# Design review: a nanobody against a helix-turn-helix regulator

The target is a helix-turn-helix transcriptional regulator from a Chloroflexota bacterium, possibly one domain of a longer protein. The binder is a 124-residue nanobody.

Target sequence: MPFPHNLRRQRLAHFLSQAELARQSGLHALTISRLESGRVKPSTRTVRALAQALGTKPGELATPEEVAEADKGSIHY

Starting design: EVQLVESGGGLVRAGGSLRLSCAASLRTGDLDILQMGWFRQDPGKEREFVAAILWDDDYMSYPDSVKGRFTISKDNARNAVYLQMNNLKPEDTAVYYCAVAVLDRSSGPEPIYWGQGTQVTVSS

This is the structural model for those sequences.
């Protein structure tokens, strides 16, 4: 399932608003909105912060292909 | 604008089962259910997520503490959800709250409504 939809599903399942998820993950609410609409790809750091706030693992939230291109090279080992 | 009616709590011995029910009354036709779910709270502790079901695609979510023991289900016609709780443990003792999130065009963000809670007590 695509990351924008998967993020929205997991946020809704925890009954969090975009603003609440942003606060729990240390992100701006506008960033959550852009991620869920598919306007931007998340960085590796962003995926980790969201996964921690949602009580899940980064790999269960996003695939490597869904992470911003600049960050893909930095996640090797 | 949304009222939740919870039932099904009670006292049960460890290893037993209970089934919780929650029905949502939507006062206006402008509200669509997005998801319903259950939370629980022990005295003096923070509220804990227990189960949720998304209304349109039936996605279900549970924390590890209840996976395999609790099952959420829904009845679209009655705007209701149910929580089947099997193999209950003393640690499951809590007040259980039903929650519903709705799409409301006038409020913007997805407003959430909460039930008044039903007590579940599991004796050892």
């Amino acid at each position: 399932m695509p990351f924008p939809h998967n993020l929205r599903r997991q946020r809704l399942a925890h009954f969090l608003s975009q603003a609440e998820l942003a606060r729990q993950s240390g992100l701006h609410a506008l960033t959550i909105s852009r991620l869920e609409s598919g306007r931007v790809k998340p960085s590796t750091r962003t995926v980790r912060a969201l996964a921690q706030a949602l009580g899940t693992k980064p790999g269960e939230l996003a695939t490597p292909e869904e992470v911003a291109e600049a960050d893909k090279g930095s996640i090797h080992y | 604008e949304v009222q939740l009616v919870e039932s099904g709590g009670g006292l049960v011995r460890a290893g037993g089962s209970l089934r919780l029910s929650c029905a949502a009354s939507l006062r206006t036709g402008d509200l669509d259910i997005l998801q319903m779910g259950w939370f629980r709270q022990d005295p003096g502790k923070e509220r804990e997520f227990v189960a949720a079901i998304l209304w349109d695609d039936d996605y279900m979510s549970y924390p590890d503490s209840v996976k395999g023991r609790f099952t959420i289900s829904k009845d679209n016609a009655r705007n209701a959800v149910y929580l089947q709780m099997n193999n209950l443990k003393p640690e499951d003792t809590a007040v259980y709250y039903c929650a519903v999130a709705v799409l409301d065009r006038s409020s913007g963000p997805e407003p959430i409504y909460w039930g008044q809670g039903t007590q579940v007590t599991v004796s050892s």

The site comprises target residues H5, R8 through H14, Q18 and E20 in helices, and F15, L16 and S17 in a loop. Numbering is sequential along each chain and follows no antibody scheme. All structures and binding outcomes here are computed predictions, not measurements.

At the start, binder Q35, F39, A99, A101 and I112 surround target F15, while binder F49, A52, L54 and Y59 cover target A13. Binder D57 forms a salt bridge with target R9, and binder E110 with target R8 and R11. Each trial modifies the running best, initially this design.

## 1. S61R

If S61R is introduced in CDR2, the prediction is impaired binding. Binder S61 only grazes target A13, and the arginine variant cannot be placed reliably, so no contacts explain the loss. The starting design remains the running best.

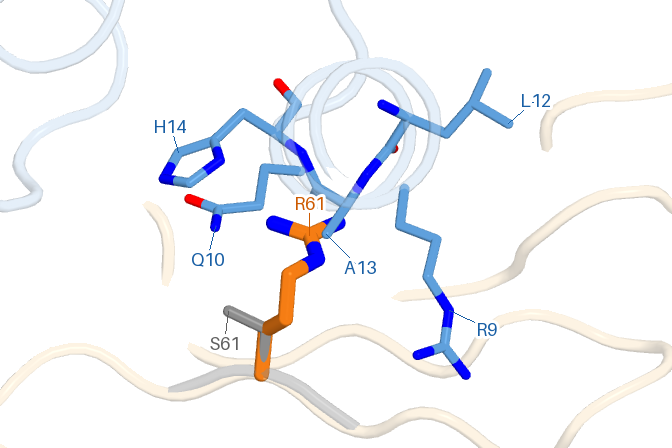
S61R is laid onto the earlier design's pose, with the old side chain gray, the new one orange and target R9, Q10, L12, A13 and H14 blue. These views use one predicted model apiece and draw its polar contacts as dashes; the discussion ignores those that don't recur across predictions.

## 2. Q35V

Binding is evaluated for Q35V in CDR1, which is predicted to help. Valine gives up glutamine's hydrogen bond to the target L12 backbone but still rests against L12 and F15, and binder L34 now reaches L12 too. A compact nonpolar side chain probably fits this hydrophobic pair better than a long amide. V35 is carried forward.

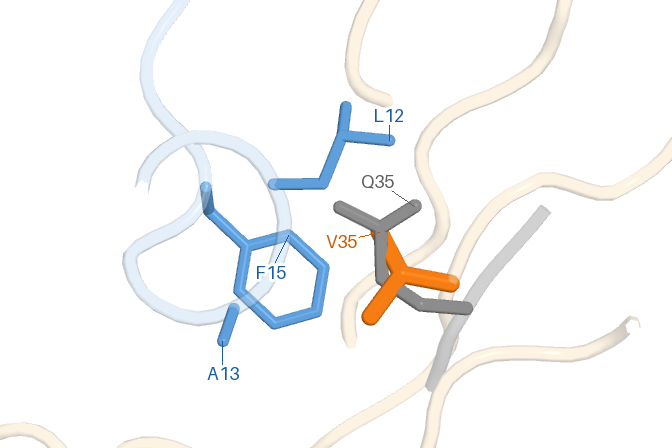
Q35V is shown with target L12, A13 and F15.

## 3. I112H

The substitution I112H in CDR3 seems not to matter for predicted binding. Histidine lies against target F15 as isoleucine does and finds no new partner, suggesting that this contact tolerates some polarity. The running best keeps I112.

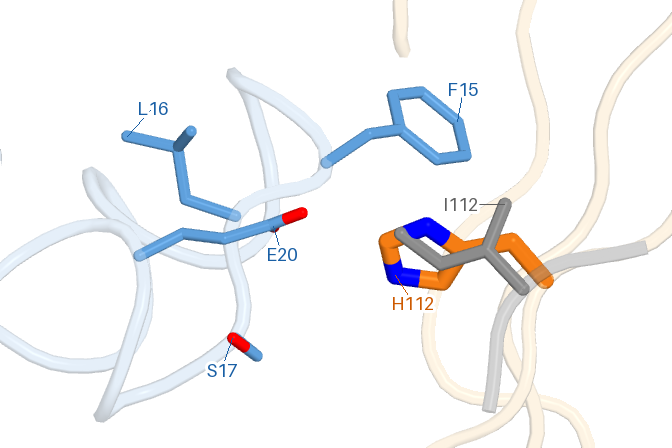
I112H is shown with target F15, L16, S17 and E20.

## 4. V35W

I'd call V35W a heavy loser for predicted binding. Valine fits against target L12 and F15, whereas the tryptophan variant has no dependable docked position. The indole is probably too large for the space. V35 stays.

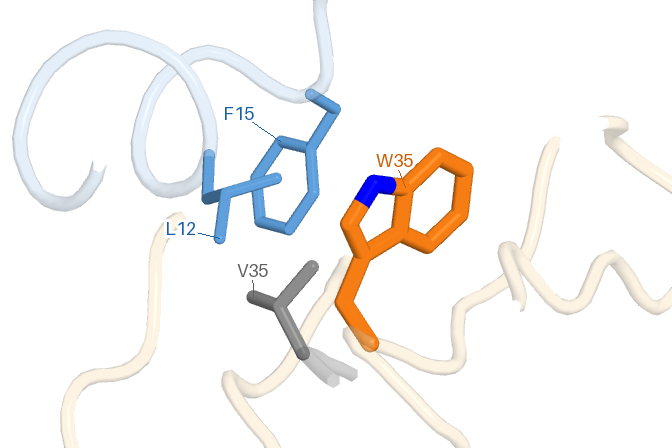
V35W is shown with target L12 and F15.

## 5. D30R and V35D

With D30R and V35D in CDR1, the modelled complex is likely looser than with the running best. Binder D30 has no consistent target contact, V35 touches target L12 and F15, and the variant's placement is uncertain. Burying a carboxylate against those hydrophobic residues is a plausible cause, but neither substitution is tested alone. Both are dropped.

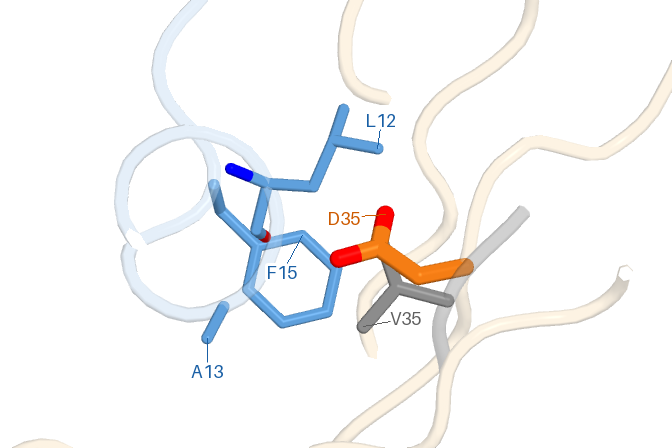
V35D is shown with target L12, A13 and F15.

## 6. A101S

If A101S is introduced in CDR3, the prediction is essentially unchanged binding. Alanine sits against target F15, while serine only brushes L12 and F15. Neither small side chain appears to contribute much, and A101 stays.

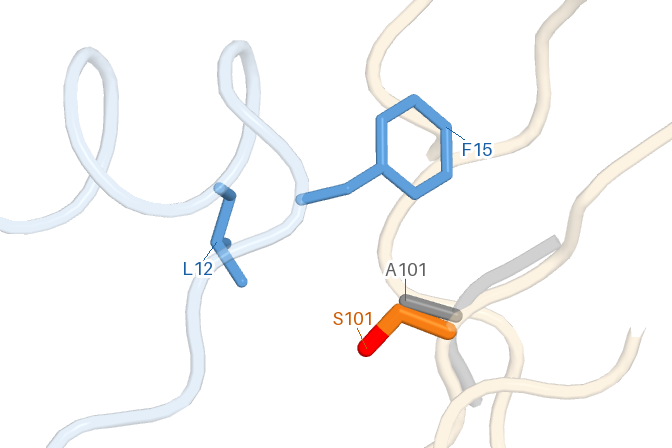
A101S is shown with target L12 and F15.

## 7. Y59N

Evaluation of Y59N in CDR2 predicts that it hurts binding. Tyrosine lies across target R9 and A13, and with asparagine no reliable arrangement emerges. The short amide presumably cannot replace the broad packing surface of the ring. Y59 is retained.

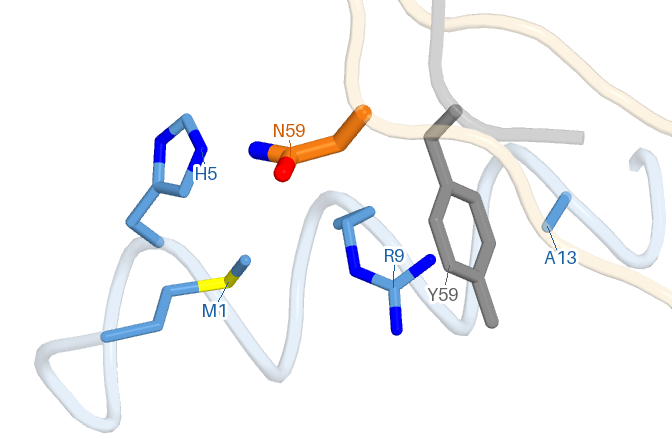
Y59N is shown with target M1, H5, R9 and A13.

## 8. A52F

The substitution A52F in CDR2 seems to hurt predicted binding badly. Alanine's methyl group is tucked against target A13 and F15, and the phenylalanine variant fails to dock convincingly. The two surfaces probably meet too closely here to admit a ring. A52 stays.

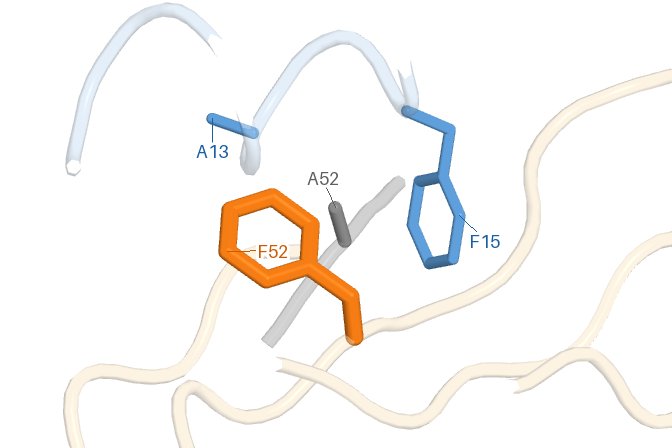
A52F is shown with target A13 and F15.

## 9. I112K

I'd call I112K a winner for predicted binding. Lysine preserves isoleucine's contact with target F15, adding a hydrogen bond to the F15 backbone and a salt bridge with target E20. Its hydrocarbon stem can pack while its charged tip reaches polar partners, which may explain why it helps where histidine does not. K112 is carried forward.

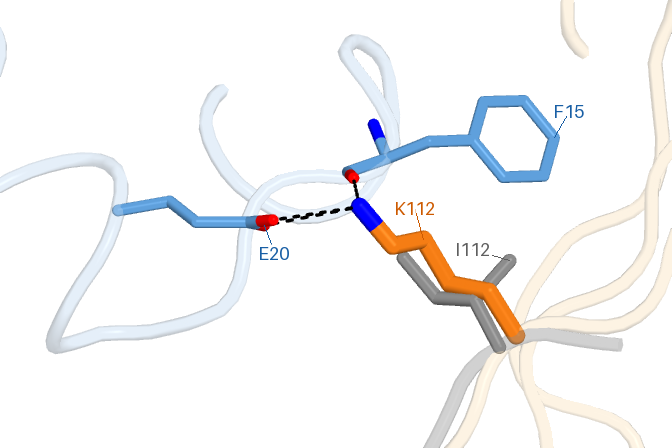
I112K is shown with target F15 and E20.

## 10. A101I

With A101I, the modelled complex is likely tighter than with the running best. Alanine touches only target F15, whereas isoleucine also reaches L16, probably filling spare room with hydrophobic surface.

The surroundings adjust as well: binder A52 shifts from target A13 to F15, binder L54 meets target L12, and binder E110 gains a hydrogen bond to the target Q18 backbone. I101 joins the running best.

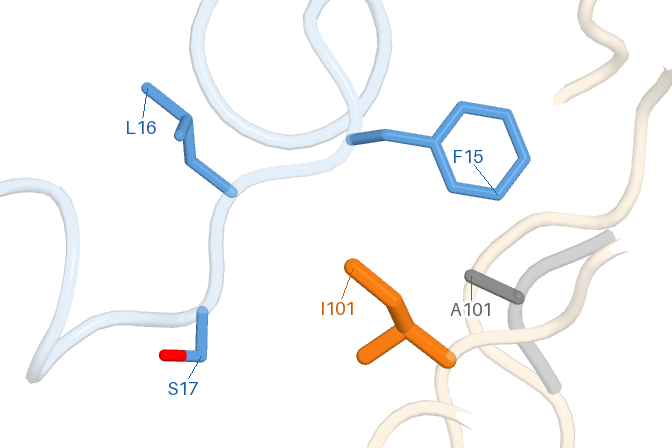
A101I is shown with target F15, L16 and S17.

## 11. I101V

If I101V is introduced, the prediction is impaired binding. Valine, one carbon smaller, keeps target F15 but loses L16. Packing also lapses between binder Y59 and target A13, and between binder E110 and target Q18. This supports the inference that reaching L16 is part of isoleucine's advantage, and I101 stays.

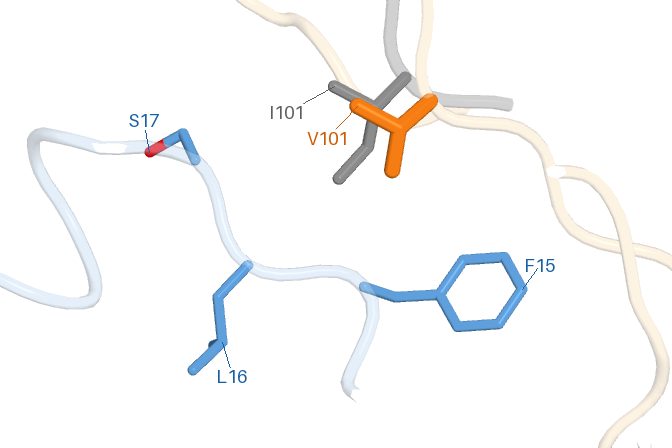
I101V is shown with target F15, L16 and S17.

## 12. L54V

Binding is evaluated for L54V in CDR2, which is predicted to help. Leucine touches target R9, L12 and A13, while valine keeps only L12 and A13. The shorter side chain may seat more easily, but the contacts alone do not explain the gain. V54 is carried forward.

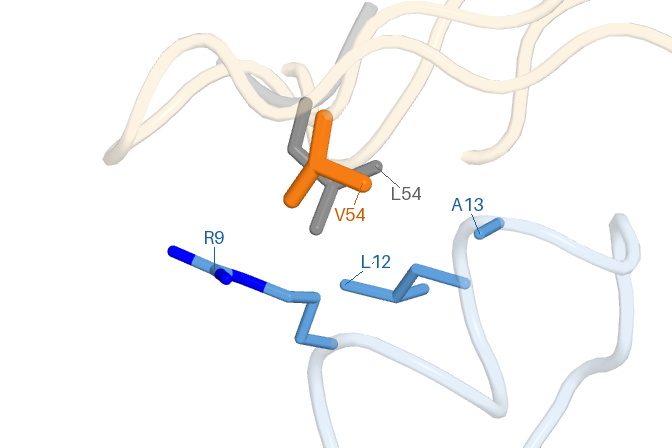
L54V is shown with target R9, L12 and A13.

## 13. E110L

The substitution E110L in CDR3 seems to weaken predicted binding greatly. Glutamate forms a salt bridge with target R11, rests against Q18 and hydrogen-bonds to its backbone. Leucine makes no lasting contact, which suggests that this polar patch needs the carboxylate and has little use for similar bulk without it. E110 is retained.

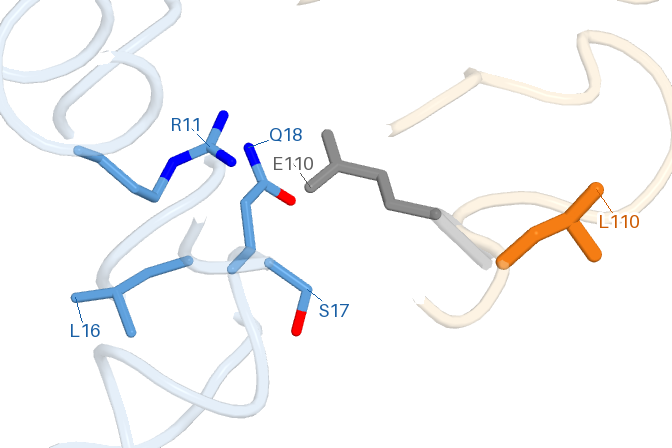
E110L is shown with target R11, L16, S17 and Q18.

## 14. D58G

I'd call D58G in CDR2 neutral for predicted binding. Neither aspartate nor glycine consistently touches the target, so there is no direct interaction to lose or gain. The running best is unchanged.

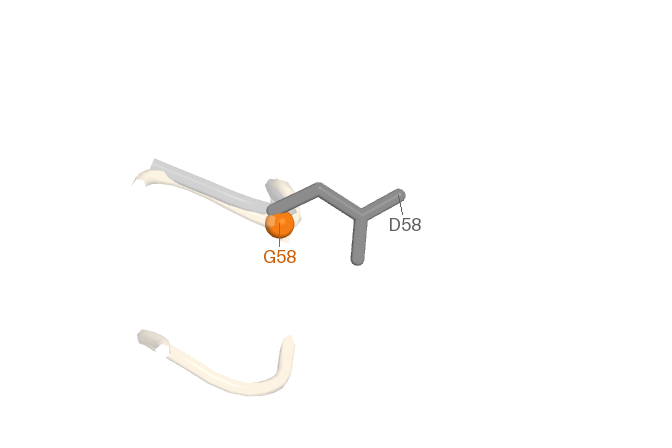
D58G is shown with no target residue close enough to be drawn.

## 15. D58G and S61R

With D58G and S61R together, the modelled complex is likely tighter than with the running best. G58 still has no steady target contact. Where serine only grazes target A13, arginine hydrogen-bonds to its backbone and lies along A13 and H14. Binder A52 also regains target A13, and binder D57 meets target H5.

Since D58G alone is neutral, arginine appears to supply the gain. Yet S61R is unfavorable in trial 1, so its benefit probably depends on G58, on the substitutions adopted since, or on both. G58 and R61 are carried forward together.

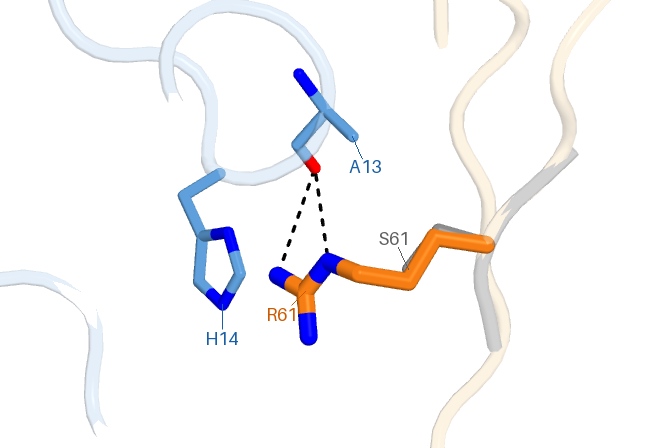
S61R is shown with target A13 and H14.

## 16. V35T

If V35T is introduced, the prediction is little change in binding. Threonine has nearly valine's shape, keeps the contacts with target L12 and F15, and adds a hydrogen bond to the L12 backbone. That bond may merely repay the cost of burying a hydroxyl. V35 stays.

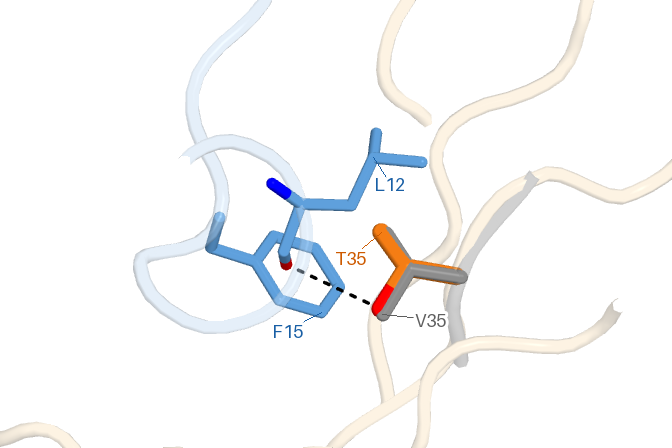
V35T is shown with target L12 and F15.

## 17. Y59K and R61Q

Evaluation of Y59K with R61Q predicts a large loss of binding. Lysine keeps tyrosine's contacts with target R9 and A13 but brings a positive charge close to R9. Glutamine still touches target A13 but loses arginine's backbone hydrogen bond and its contact with H14.

Binder A52 also leaves target A13, and binder D57 trades its hydrogen bond and packing with target H5 for packing against R9. Charge repulsion and lost contacts may both contribute, and the two substitutions' shares cannot be separated. Neither is kept.

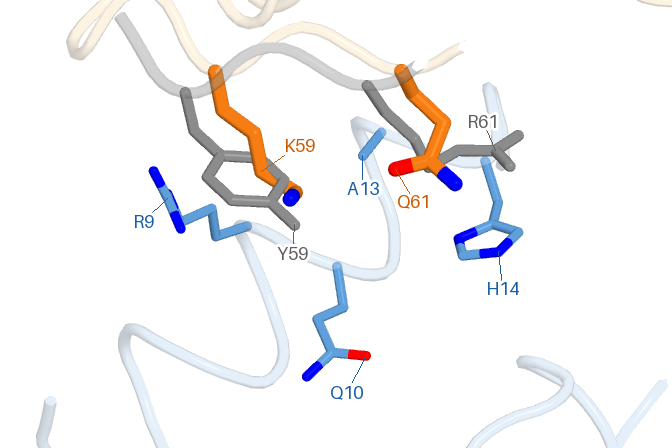
Y59K and R61Q are shown with target R9, Q10, A13 and H14.

## 18. G37I

The substitution G37I in CDR1 seems to hurt predicted binding. Glycine scarcely reaches target F15, while isoleucine presses against it. Binder K112 and W114 also gain packing with F15, but binder A52 loses it. The added bulk may displace the ring from its preferred seat, so extra contacts need not mean a better fit. G37 stays.

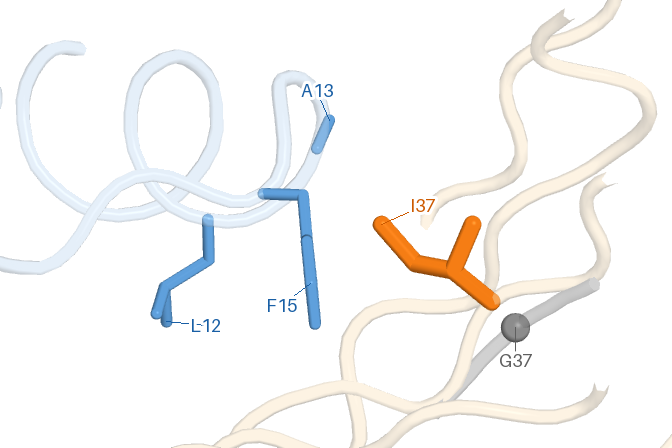
G37I is shown with target L12, A13 and F15.

## The final design

The overall best is the design from trial 15, carrying Q35V, L54V, D58G, S61R, A101I and I112K. It is predicted to bind far better than the starting design, and its interface is modelled with confidence.

Final sequence: EVQLVESGGGLVRAGGSLRLSCAASLRTGDLDILVMGWFRQDPGKEREFVAAIVWDDGYMRYPDSVKGRFTISKDNARNAVYLQMNNLKPEDTAVYYCAVIVLDRSSGPEPKYWGQGTQVTVSS

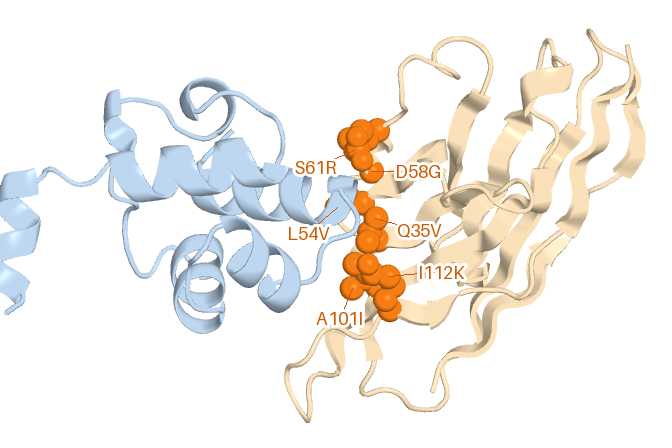
The final complex is shown with the target pale blue, the binder pale orange and the side chains that differ from the start as orange spheres.

## What this target wants from a binder

The predictions favor a close-fitting hydrophobic pocket for target F15, lined by binder V35, F39, A52, A99 and I101, with L34 and V54 covering neighboring target L12. Position 35 suits a compact branched residue, valine or threonine, and position 101 a nonpolar one long enough to reach target L16. Positions 37 and 52 do best small, and valine is preferred to leucine at 54.

Around the pocket, they favor complementary charges and hydrogen bonds to the target backbone. Binder D56, D57 and E110 pair with target R8, R9 and R11 respectively, and binder K112 with target E20. E110 and K112 also bond to the backbone at target Q18 and F15. Over target A13, the preferred binder residues are an aromatic Y59 and, in the final design's context, R61.

The changes to avoid, on these predictions, are bulky side chains at binder positions 35, 37 and 52, shortening I101, and removing the ring at 59 or the carboxylate at 110. A negative charge at 35 and a positive charge at 59 also look unfavorable, though each is tested only alongside another substitution.